A tryptophan is the most distinctive feature of this site: a broad aromatic side chain among leucines, on a protein from Gloeothece annotated as a cyclase/dehydrase. The binder is a three-helix miniprotein of 64 residues. Everything said here about structure or binding is computed; nothing has been measured in a laboratory.

Target sequence: MLINLTSRIPFPRPLVYATFRDCLVDLVPYIPSVKNIEIKSRQNKPDHIESINEWRGKGEIPGLLKPWIKEDLLTWTEYNIWKEGTFSLEWRIQTHAFTEAVQWAGINHFIDKEGTTLIESQGQLKIDPKGLKNIPPLMRSQAAQVAEKYLAKQVEPNLSLMSEGVRQYLSKQTRQ
Starting binder sequence: NDSDSDSESDEKMVLILAILDSADLDVDEIDRLMDVVDELFSDDDEDDRRFLRRLLEYYRRKRQ

This is the structural model for those sequences.
Amino acid sequence: MLINLTSRIPFPRPLVYATFRDCLVDLVPYIPSVKNIEIKSRQNKPDHIESINEWRGKGEIPGLLKPWIKEDLLTWTEYNIWKEGTFSLEWRIQTHAFTEAVQWAGINHFIDKEGTTLIESQGQLKIDPKGLKNIPPLMRSQAAQVAEKYLAKQVEPNLSLMSEGVRQYLSKQTRQ
Amino acid sequence: NDSDSDSESDEKMVLILAILDSADLDVDEIDRLMDVVDELFSDDDEDDRRFLRRLLEYYRRKRQ
Repeated sequence: MLINLTSRIPFPRPLVYATFRDCLVDLVPYIPSVKNIEIKSRQNKPDHIESINEWRGKGEIPGLLKPWIKEDLLTWTEYNIWKEGTFSLEWRIQTHAFTEAVQWAGINHFIDKEGTTLIESQGQLKIDPKGLKNIPPLMRSQAAQVAEKYLAKQVEPNLSLMSEGVRQYLSKQTRQ
Repeated sequence: NDSDSDSESDEKMVLILAILDSADLDVDEIDRLMDVVDELFSDDDEDDRRFLRRLLEYYRRKRQ
């Protein structure tokens, strides 16, 4: 599926951009869908910052499924390139489940709108049936459709929940 | 609510598919997982339950 989403945060662009880039761990209490974020790597380059983050969702596992589910199935790795000169973020998500099948990547542009910030997110989410190597070939297309339908439902709420989390964080920080 | 109900069914389906894609289950584990599928999926989710049972039967036959 194609990703084309927008979100608005009523704070200045430099502040919003820096909050997403630099305060991600501090945002966790404001994001109800996220249990934990771990910064695995951050590398400052002359014209961009590369970061690797591991995310753990709060998704509840049905009690009947817990014996089969490793904790890592609810995690994903985010690979980010932050370019402050254009106020952009290039991002790619590697899921721990279906790792070879999931293609999930895009770019966010942070746009100044009269002292507020508009975020435009553009990208793609695709499940390649050929990456489901342990699923029988005749059933891969249907399995991929189920996975894509589920992950597609997470795309819009993730941007809106992150944006609301940033808004709440900044509201608290600026009231002092 | 329909979005929340669909999300819960899709989440269960994805979790079971992830287990099957990532694990090497023996016959006893497959049989227990079949019982779990029958309990987790209601009559409203019959197509999803049928798909998962067909998949589990495939793995069961390969293990025998």

That tryptophan is target W68. Near it lie target L64, L65 and I69; further along come F98, the V146/K149/Y150/K153 stretch, and a loop through N134 and P136 leading to M139. In the starting model, binder helix 1 runs across much of this surface, helix 2 meets W68 and the leucines, and helix 3 meets P136 and M139. Each variant below is compared with the parent, the best design so far, and replaces it only if predicted to bind better.

What happens when two helix 1 acids change together, D10S/D21E?

Prediction: the pair is predicted to be tolerated, with binding about equal to the parent's, which stays. D10 pairs with target K153 and packs against K149 and Y150; S10 only grazes V146 and Y150. E21 keeps F98 and the hydrogen bonding at N134, and its side chain also reaches the backbone of K133. Perhaps the gain at 21 offsets the lost charge pairing at 10, but the two are not separated.

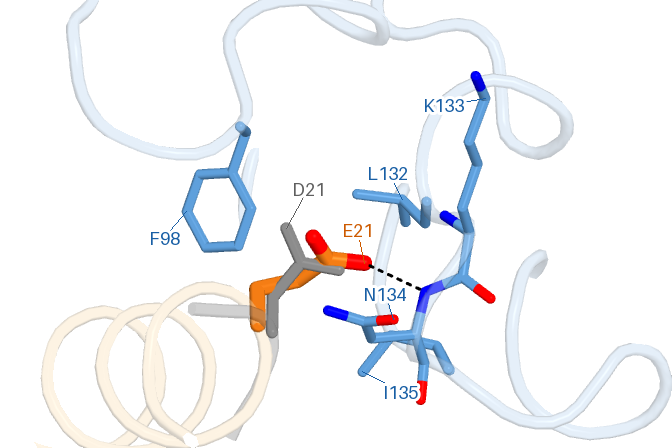
Close-up of D21E near target F98, L132, K133, N134 and I135, with the old side chain gray, the new one orange and the target blue. Only one of the repeated predictions is pictured each time, with dashes for its possible hydrogen bonds; some don't hold up in repeat predictions, and the text doesn't count them.

Does a shorter acid do the same job in helix 1, as in E11D?

Prediction: E11D is tolerated by the calculation, no better and no worse than the parent, which is kept. Both side chains pack on target Y150. D11 adds a salt bridge with K153, while neighboring D10 loses its own. The likely reason for the even result is that the charge pairing has simply moved along the helix.

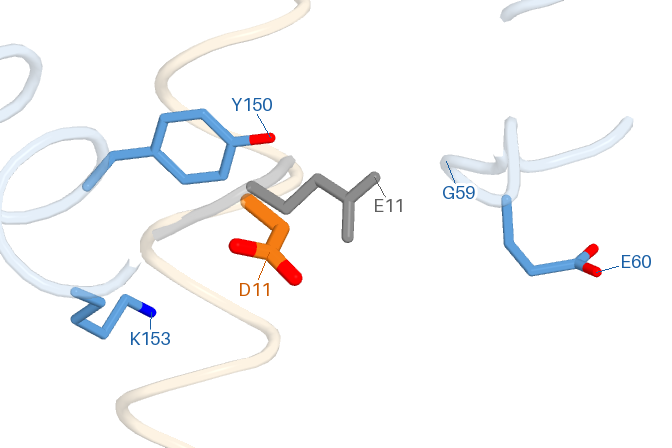
Close-up of E11D near target G59, E60, Y150 and K153.

Can helix 1 take M13I/D21A, a branched side chain at one position and a tiny one at the other?

Prediction: it can, since binding is predicted to be much the same; the parent remains. I13 still packs on target V146. A21 still touches F98 and keeps its backbone hydrogen bond to N134, losing only the one made by the aspartate side chain. That side-chain bond may matter little, though M13I could be masking a cost.

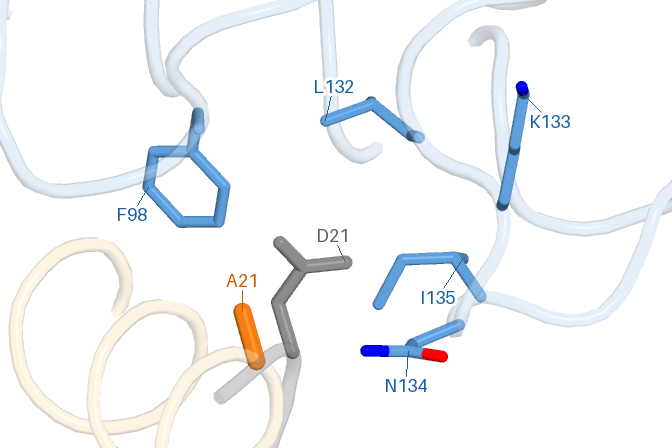
Close-up of D21A near target F98, L132, K133, N134 and I135.

What does removing a charge near the start of helix 1 do, in D6N?

Prediction: D6N makes no real difference to predicted binding, and the parent carries on. D6 only brushes target K153, and N6 only brushes K149 and K153. A residue this peripheral probably has little influence, charged or not.

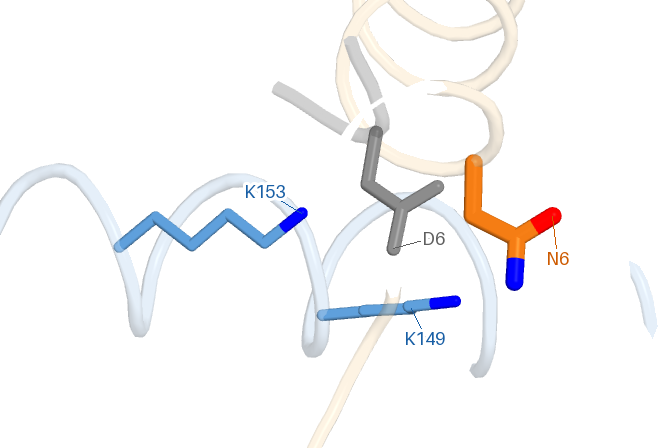
Close-up of D6N near target K149 and K153.

In helix 3, does it matter which isomer sits at position 55, as tested by L55I?

Prediction: L55I is predicted to improve binding, and it becomes the new parent. Both side chains pack on target P136 and M139. The one recorded gain is nearby, where the Y59 side chain now hydrogen-bonds to the backbone of I135. The contacts explain the improvement only in part; the branched shape may simply fit better.

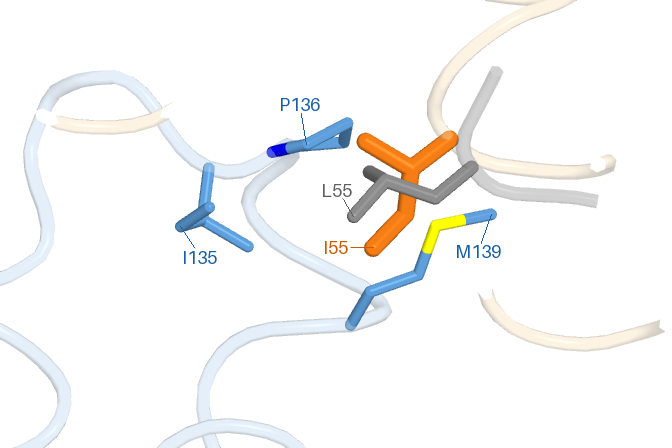
Close-up of L55I near target I135, P136 and M139.

Can a leucine replace the helix 3 phenylalanine, F51L?

Prediction: F51L is disfavored by the calculation, so the parent stays. F51 packs on target M139, Q142 and A143; L51 keeps the first two and loses A143. The smaller, non-aromatic side chain probably covers less of this surface.

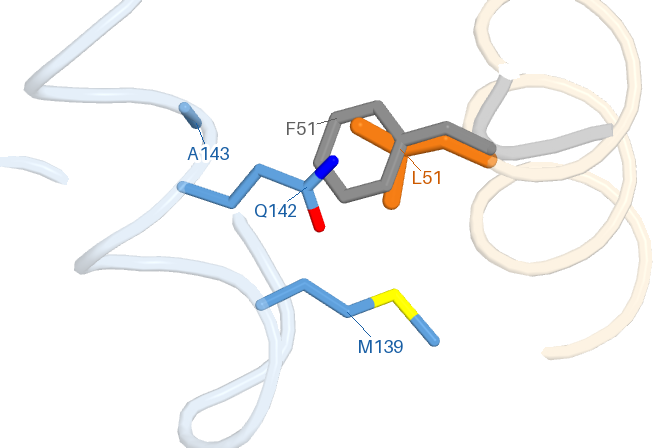
Close-up of F51L near target M139, Q142 and A143.

How does trimming helix 2 while removing a helix 3 hydroxyl work out, in V36A/Y58L?

Prediction: this variant is more likely to bind, by the model, and both substitutions carry forward. A36 merely skims target L64 and L65, where V36 packs on them. L58 keeps P136 and adds M139. Y59 loses its side-chain hydrogen bonds to the backbones of N134 and I135, while I19 gains L65. A nonpolar leucine plausibly suits proline and methionine, but the credit cannot be divided.

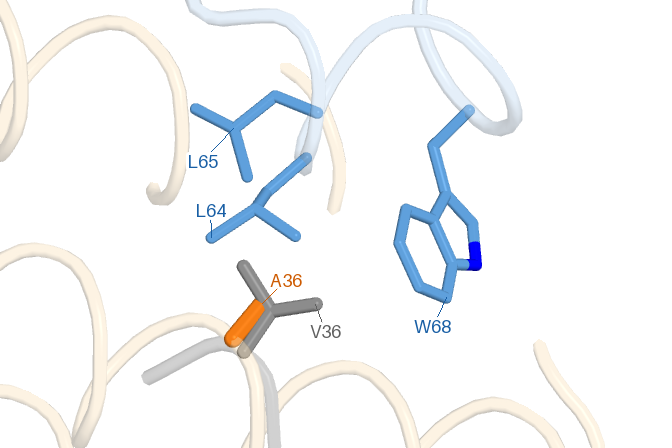
Close-up of V36A near target L64, L65 and W68.

What follows from reshaping three nonpolar positions at once, M13L/L17F/L40V?

Prediction: binding is predicted to be about level with the parent, which is retained. The binder settles in a different pose. L13 moves from target V146 to Y150, L151 and Q154; F17 keeps F98 and gains L73 but loses A143 and V146; V40 loses P62, L64 and L65. With the whole arrangement changed, no single substitution can be judged.

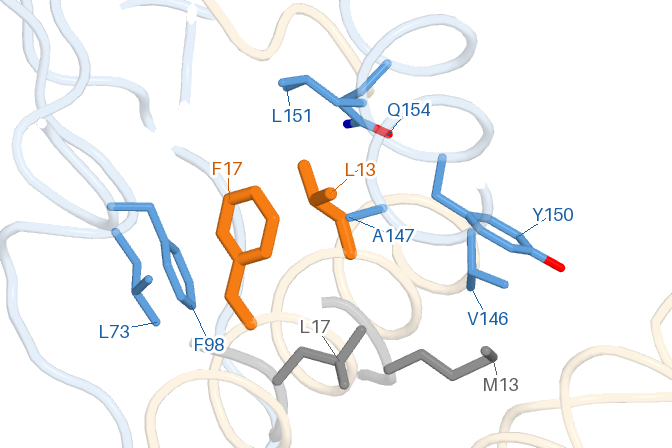
Close-up of L17F and M13L near target L73, F98, V146, A147, Y150, L151 and Q154.

What if each helix changes once, with a charge entering helix 1: A18R/L33V/I55M?

Prediction: the variant is predicted to bind worse, and the parent stands. A18 packs on target L73 and F98; R18 loses both and lies against A97. V33 still meets W68, and M55 keeps P136 and M139 while adding I135. A large, charged arginine seems a poor match for L73 and F98, though the other changes may contribute.

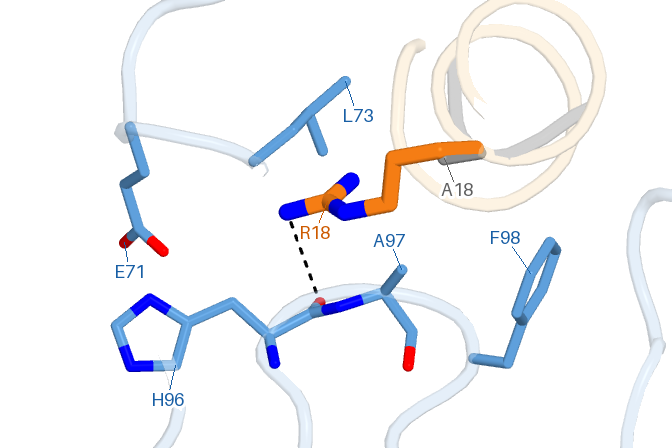
Close-up of A18R near target E71, L73, H96, A97 and F98.

Can D10N/V14A/A23M rebalance helix 1 and the loop after it?

Prediction: the combination is predicted to be advantageous, and all three substitutions join the parent. N10 gives up salt bridges with target K149 and K153, but its side chain hydrogen-bonds to the backbone of V146. S7 now bonds to K153. A14 keeps Y150 and loses F98. M23 packs on W68 and retains its backbone hydrogen bond to N134. The added nonpolar contact with W68 may help, but nothing here isolates it.

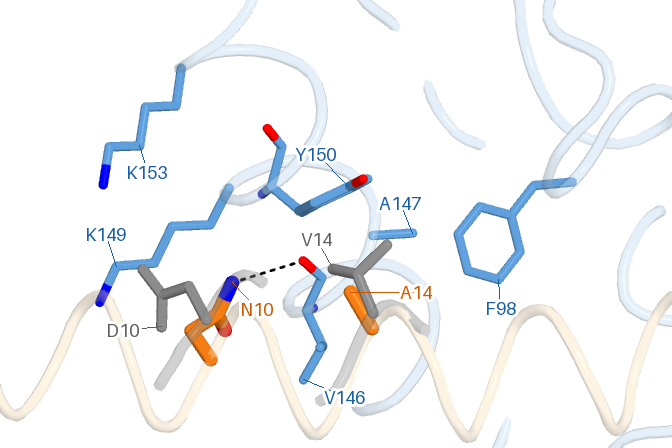
Close-up of D10N and V14A near target F98, V146, A147, K149, Y150 and K153.

Is a second tryptophan useful opposite the target's own, in L33W/L58I?

Prediction: L33W/L58I is predicted to impair binding severely; the parent is unchanged. Locally the contacts look sound: W33 keeps target W68 and adds L65, and I58 keeps P136. Elsewhere N10 loses V146, A18 loses L73, and L20 loses its backbone hydrogen bond to N134. The bulk of W33 may disturb the fit, but these contacts do not fully explain so large a drop.

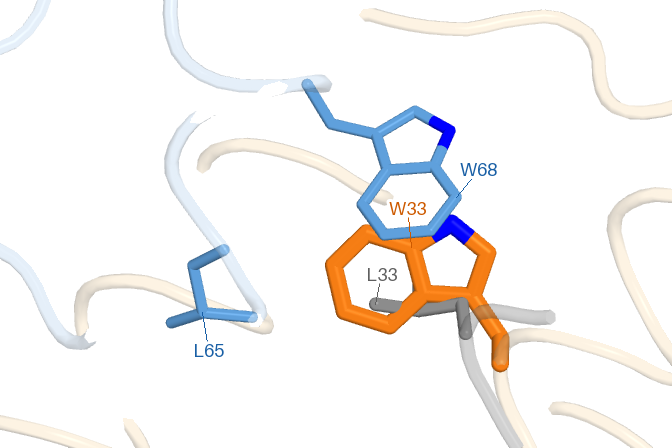
Close-up of L33W near target L65 and W68.

How does helix 1 respond to M13R/I19F/L20H, which brings in a charge, a ring and a polar side chain?

Prediction: the triple variant is strongly disfavored by the calculation, and the parent holds. The pose changes. R13 leaves target V146 for W76, L151 and Q154; F19 loses W68 and I69 and barely meets I135; H20 trades I135 for F98 but keeps its backbone bond to N134. Putting charged and polar groups where nonpolar ones sat is a likely problem, though the shares are unknown.

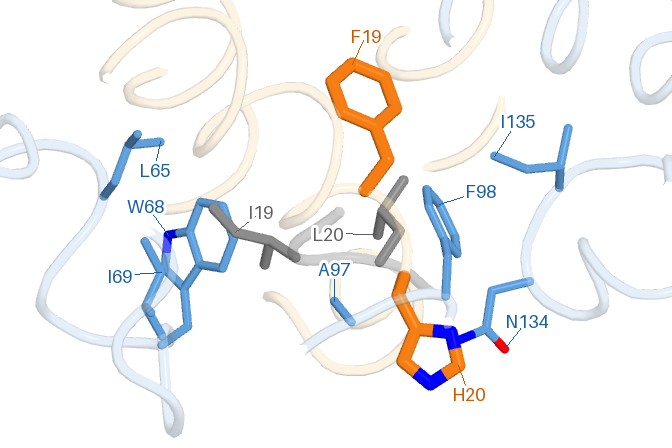
Close-up of L20H and I19F near target L65, W68, I69, A97, F98, N134 and I135.

Does extra reach pay off in L17Y/R32M/I55L?

Prediction: far weaker binding is predicted, so the parent is kept. Y17 holds target F98, A143 and V146, adds I135, and hydrogen-bonds to Q142. M32 still packs on W68, and L55 on P136 and M139. Yet M13 loses V146, A18 loses L73, and L20 loses its backbone bond to N134. The larger tyrosine may unsettle its neighbors, but the blame remains shared.

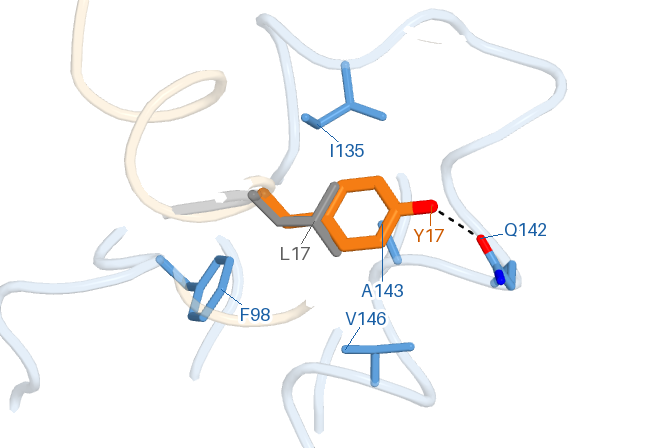
Close-up of L17Y near target F98, I135, Q142, A143 and V146.

Can an aromatic ring stand in for the helix 1 methionine, M13F?

Prediction: M13F is predicted to be damaging, and the parent stays. M13 packs on target V146, whereas F13 finds no lasting contact. N10 also loses V146, L15 loses L65, and L20 loses its backbone bond to N134. The bulky ring probably fits poorly here.

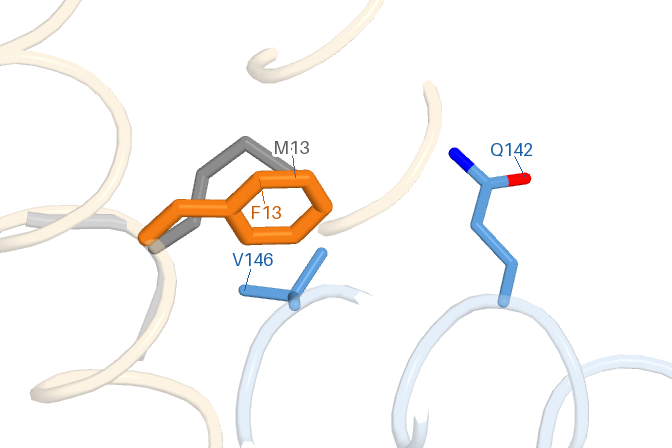
Close-up of M13F near target Q142 and V146.

Would more nonpolar surface on helix 1 help, as in S7L/A14L?

Prediction: this variant is much less likely to bind, by the model, and is not adopted. L7 loses the serine's hydrogen bond to target K153 and touches nothing steadily. L14 packs on A147, Y150 and L151, but N10 loses V146 and K149, including its bond to the V146 backbone. Leucine's size at 14 may crowd out N10; S7L could also contribute.

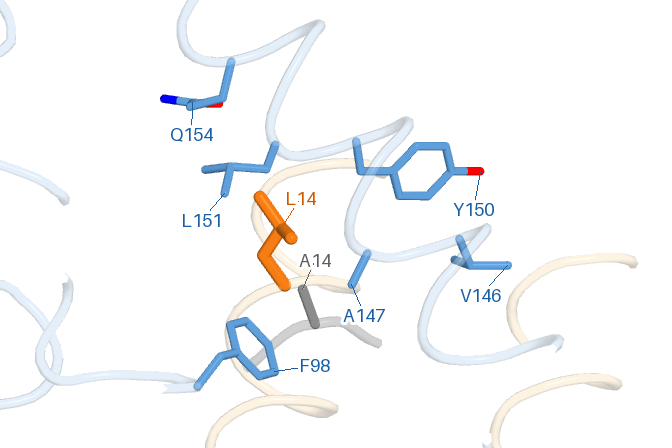
Close-up of A14L near target F98, V146, A147, Y150, L151 and Q154.

What becomes of the interface with E11D/I16N/R32I?

Prediction: a large loss of binding is predicted, and the parent remains. In the parent, E11 packs on target Y150, I16 on L65 and R32 on W68. The model settles on no reliable arrangement for the variant, so its new contacts cannot be read. Polar N16 is a plausible mismatch for L65, but that is only a guess among three changes.

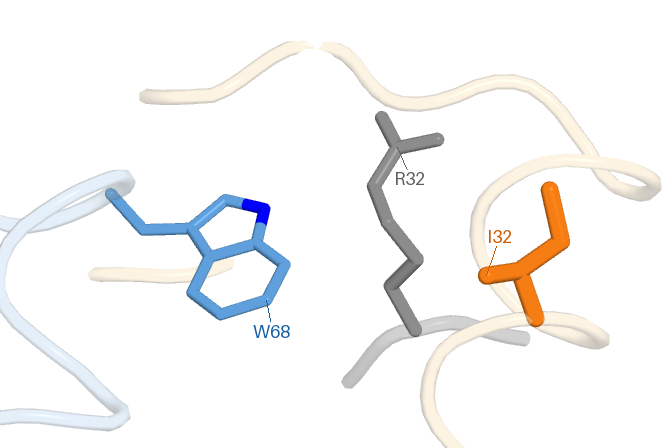
Close-up of R32I near target W68, with the variant laid onto the earlier design's pose.

Can helix 1 accept a proline near its end, D21P?

Prediction: D21P is predicted to be tolerated, leaving binding about the same and the parent in place. P21 keeps target L132 and gains K133, but loses F98 and the backbone hydrogen bond to N134. L17 gains I135, while L15 loses L65 and I69. A charge at 21 seems dispensable.

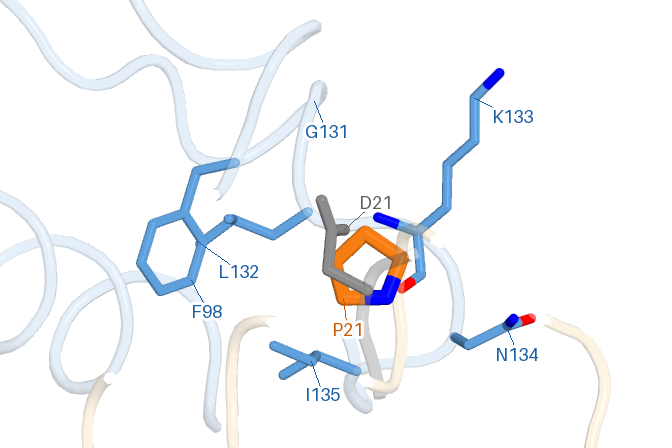
Close-up of D21P near target F98, G131, L132, K133, N134 and I135.

Can new contacts at one end of helix 1 make up for smaller ones further on, in D6Y/L17A/L25I?

Prediction: the model expects weaker binding, and the parent is retained. The pose shifts. Y6 gains target P32, S33, P157 and L161, but A17 keeps only F98, losing A143 and V146, and I25 loses W68. N10 also loses V146. Alanine is probably too small to fill the space leucine occupies, though the effects are not separated.

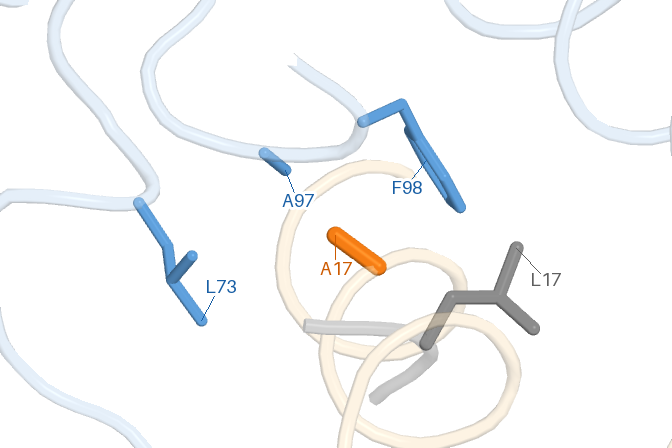
Close-up of L17A near target L73, A97 and F98, with the old binder laid onto the new pose.

The overall best is therefore the parent carrying D10N/V14A/A23M/V36A/L55I/Y58L, predicted to bind far better than the starting design.

Final binder sequence: NDSDSDSESNEKMALILAILDSMDLDVDEIDRLMDAVDELFSDDDEDDRRFLRRILELYRRKRQ

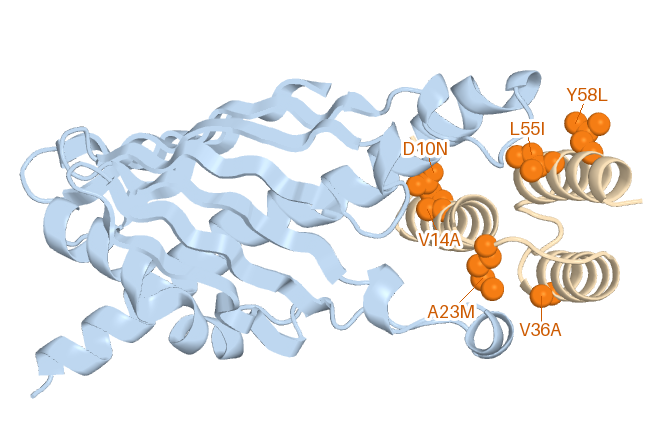
The whole final complex, target pale blue and binder pale orange, with the side chains that differ from the start as orange spheres.

What does this target want from a binder? The predictions favor a largely nonpolar face. Around target W68, L64 and L65, the final model uses I19, M23, L25, L33 and L40, with R32 also packing on the tryptophan; variants altering 32 or 33 all fare worse, though always in company. Against F98, A143 and V146, leucine at 17 is the safest choice, with small A18 beside it. M13 suits V146: phenylalanine alone is disfavored there, while isoleucine and leucine appear only in mixed, neutral variants.

At P136 and M139, the clearest preferences are isoleucine over leucine at 55 and phenylalanine over leucine at 51; leucine at 58 appears in the best design, without isolated proof. Near K149, Y150 and K153, modest polar residues at 7 and 10 and a small one at 14 accompany the best prediction. Position 21 is forgiving.

Avoid charged or polar side chains facing the nonpolar patches, and be wary of added bulk in helix 1: new contacts there often come with lost ones nearby.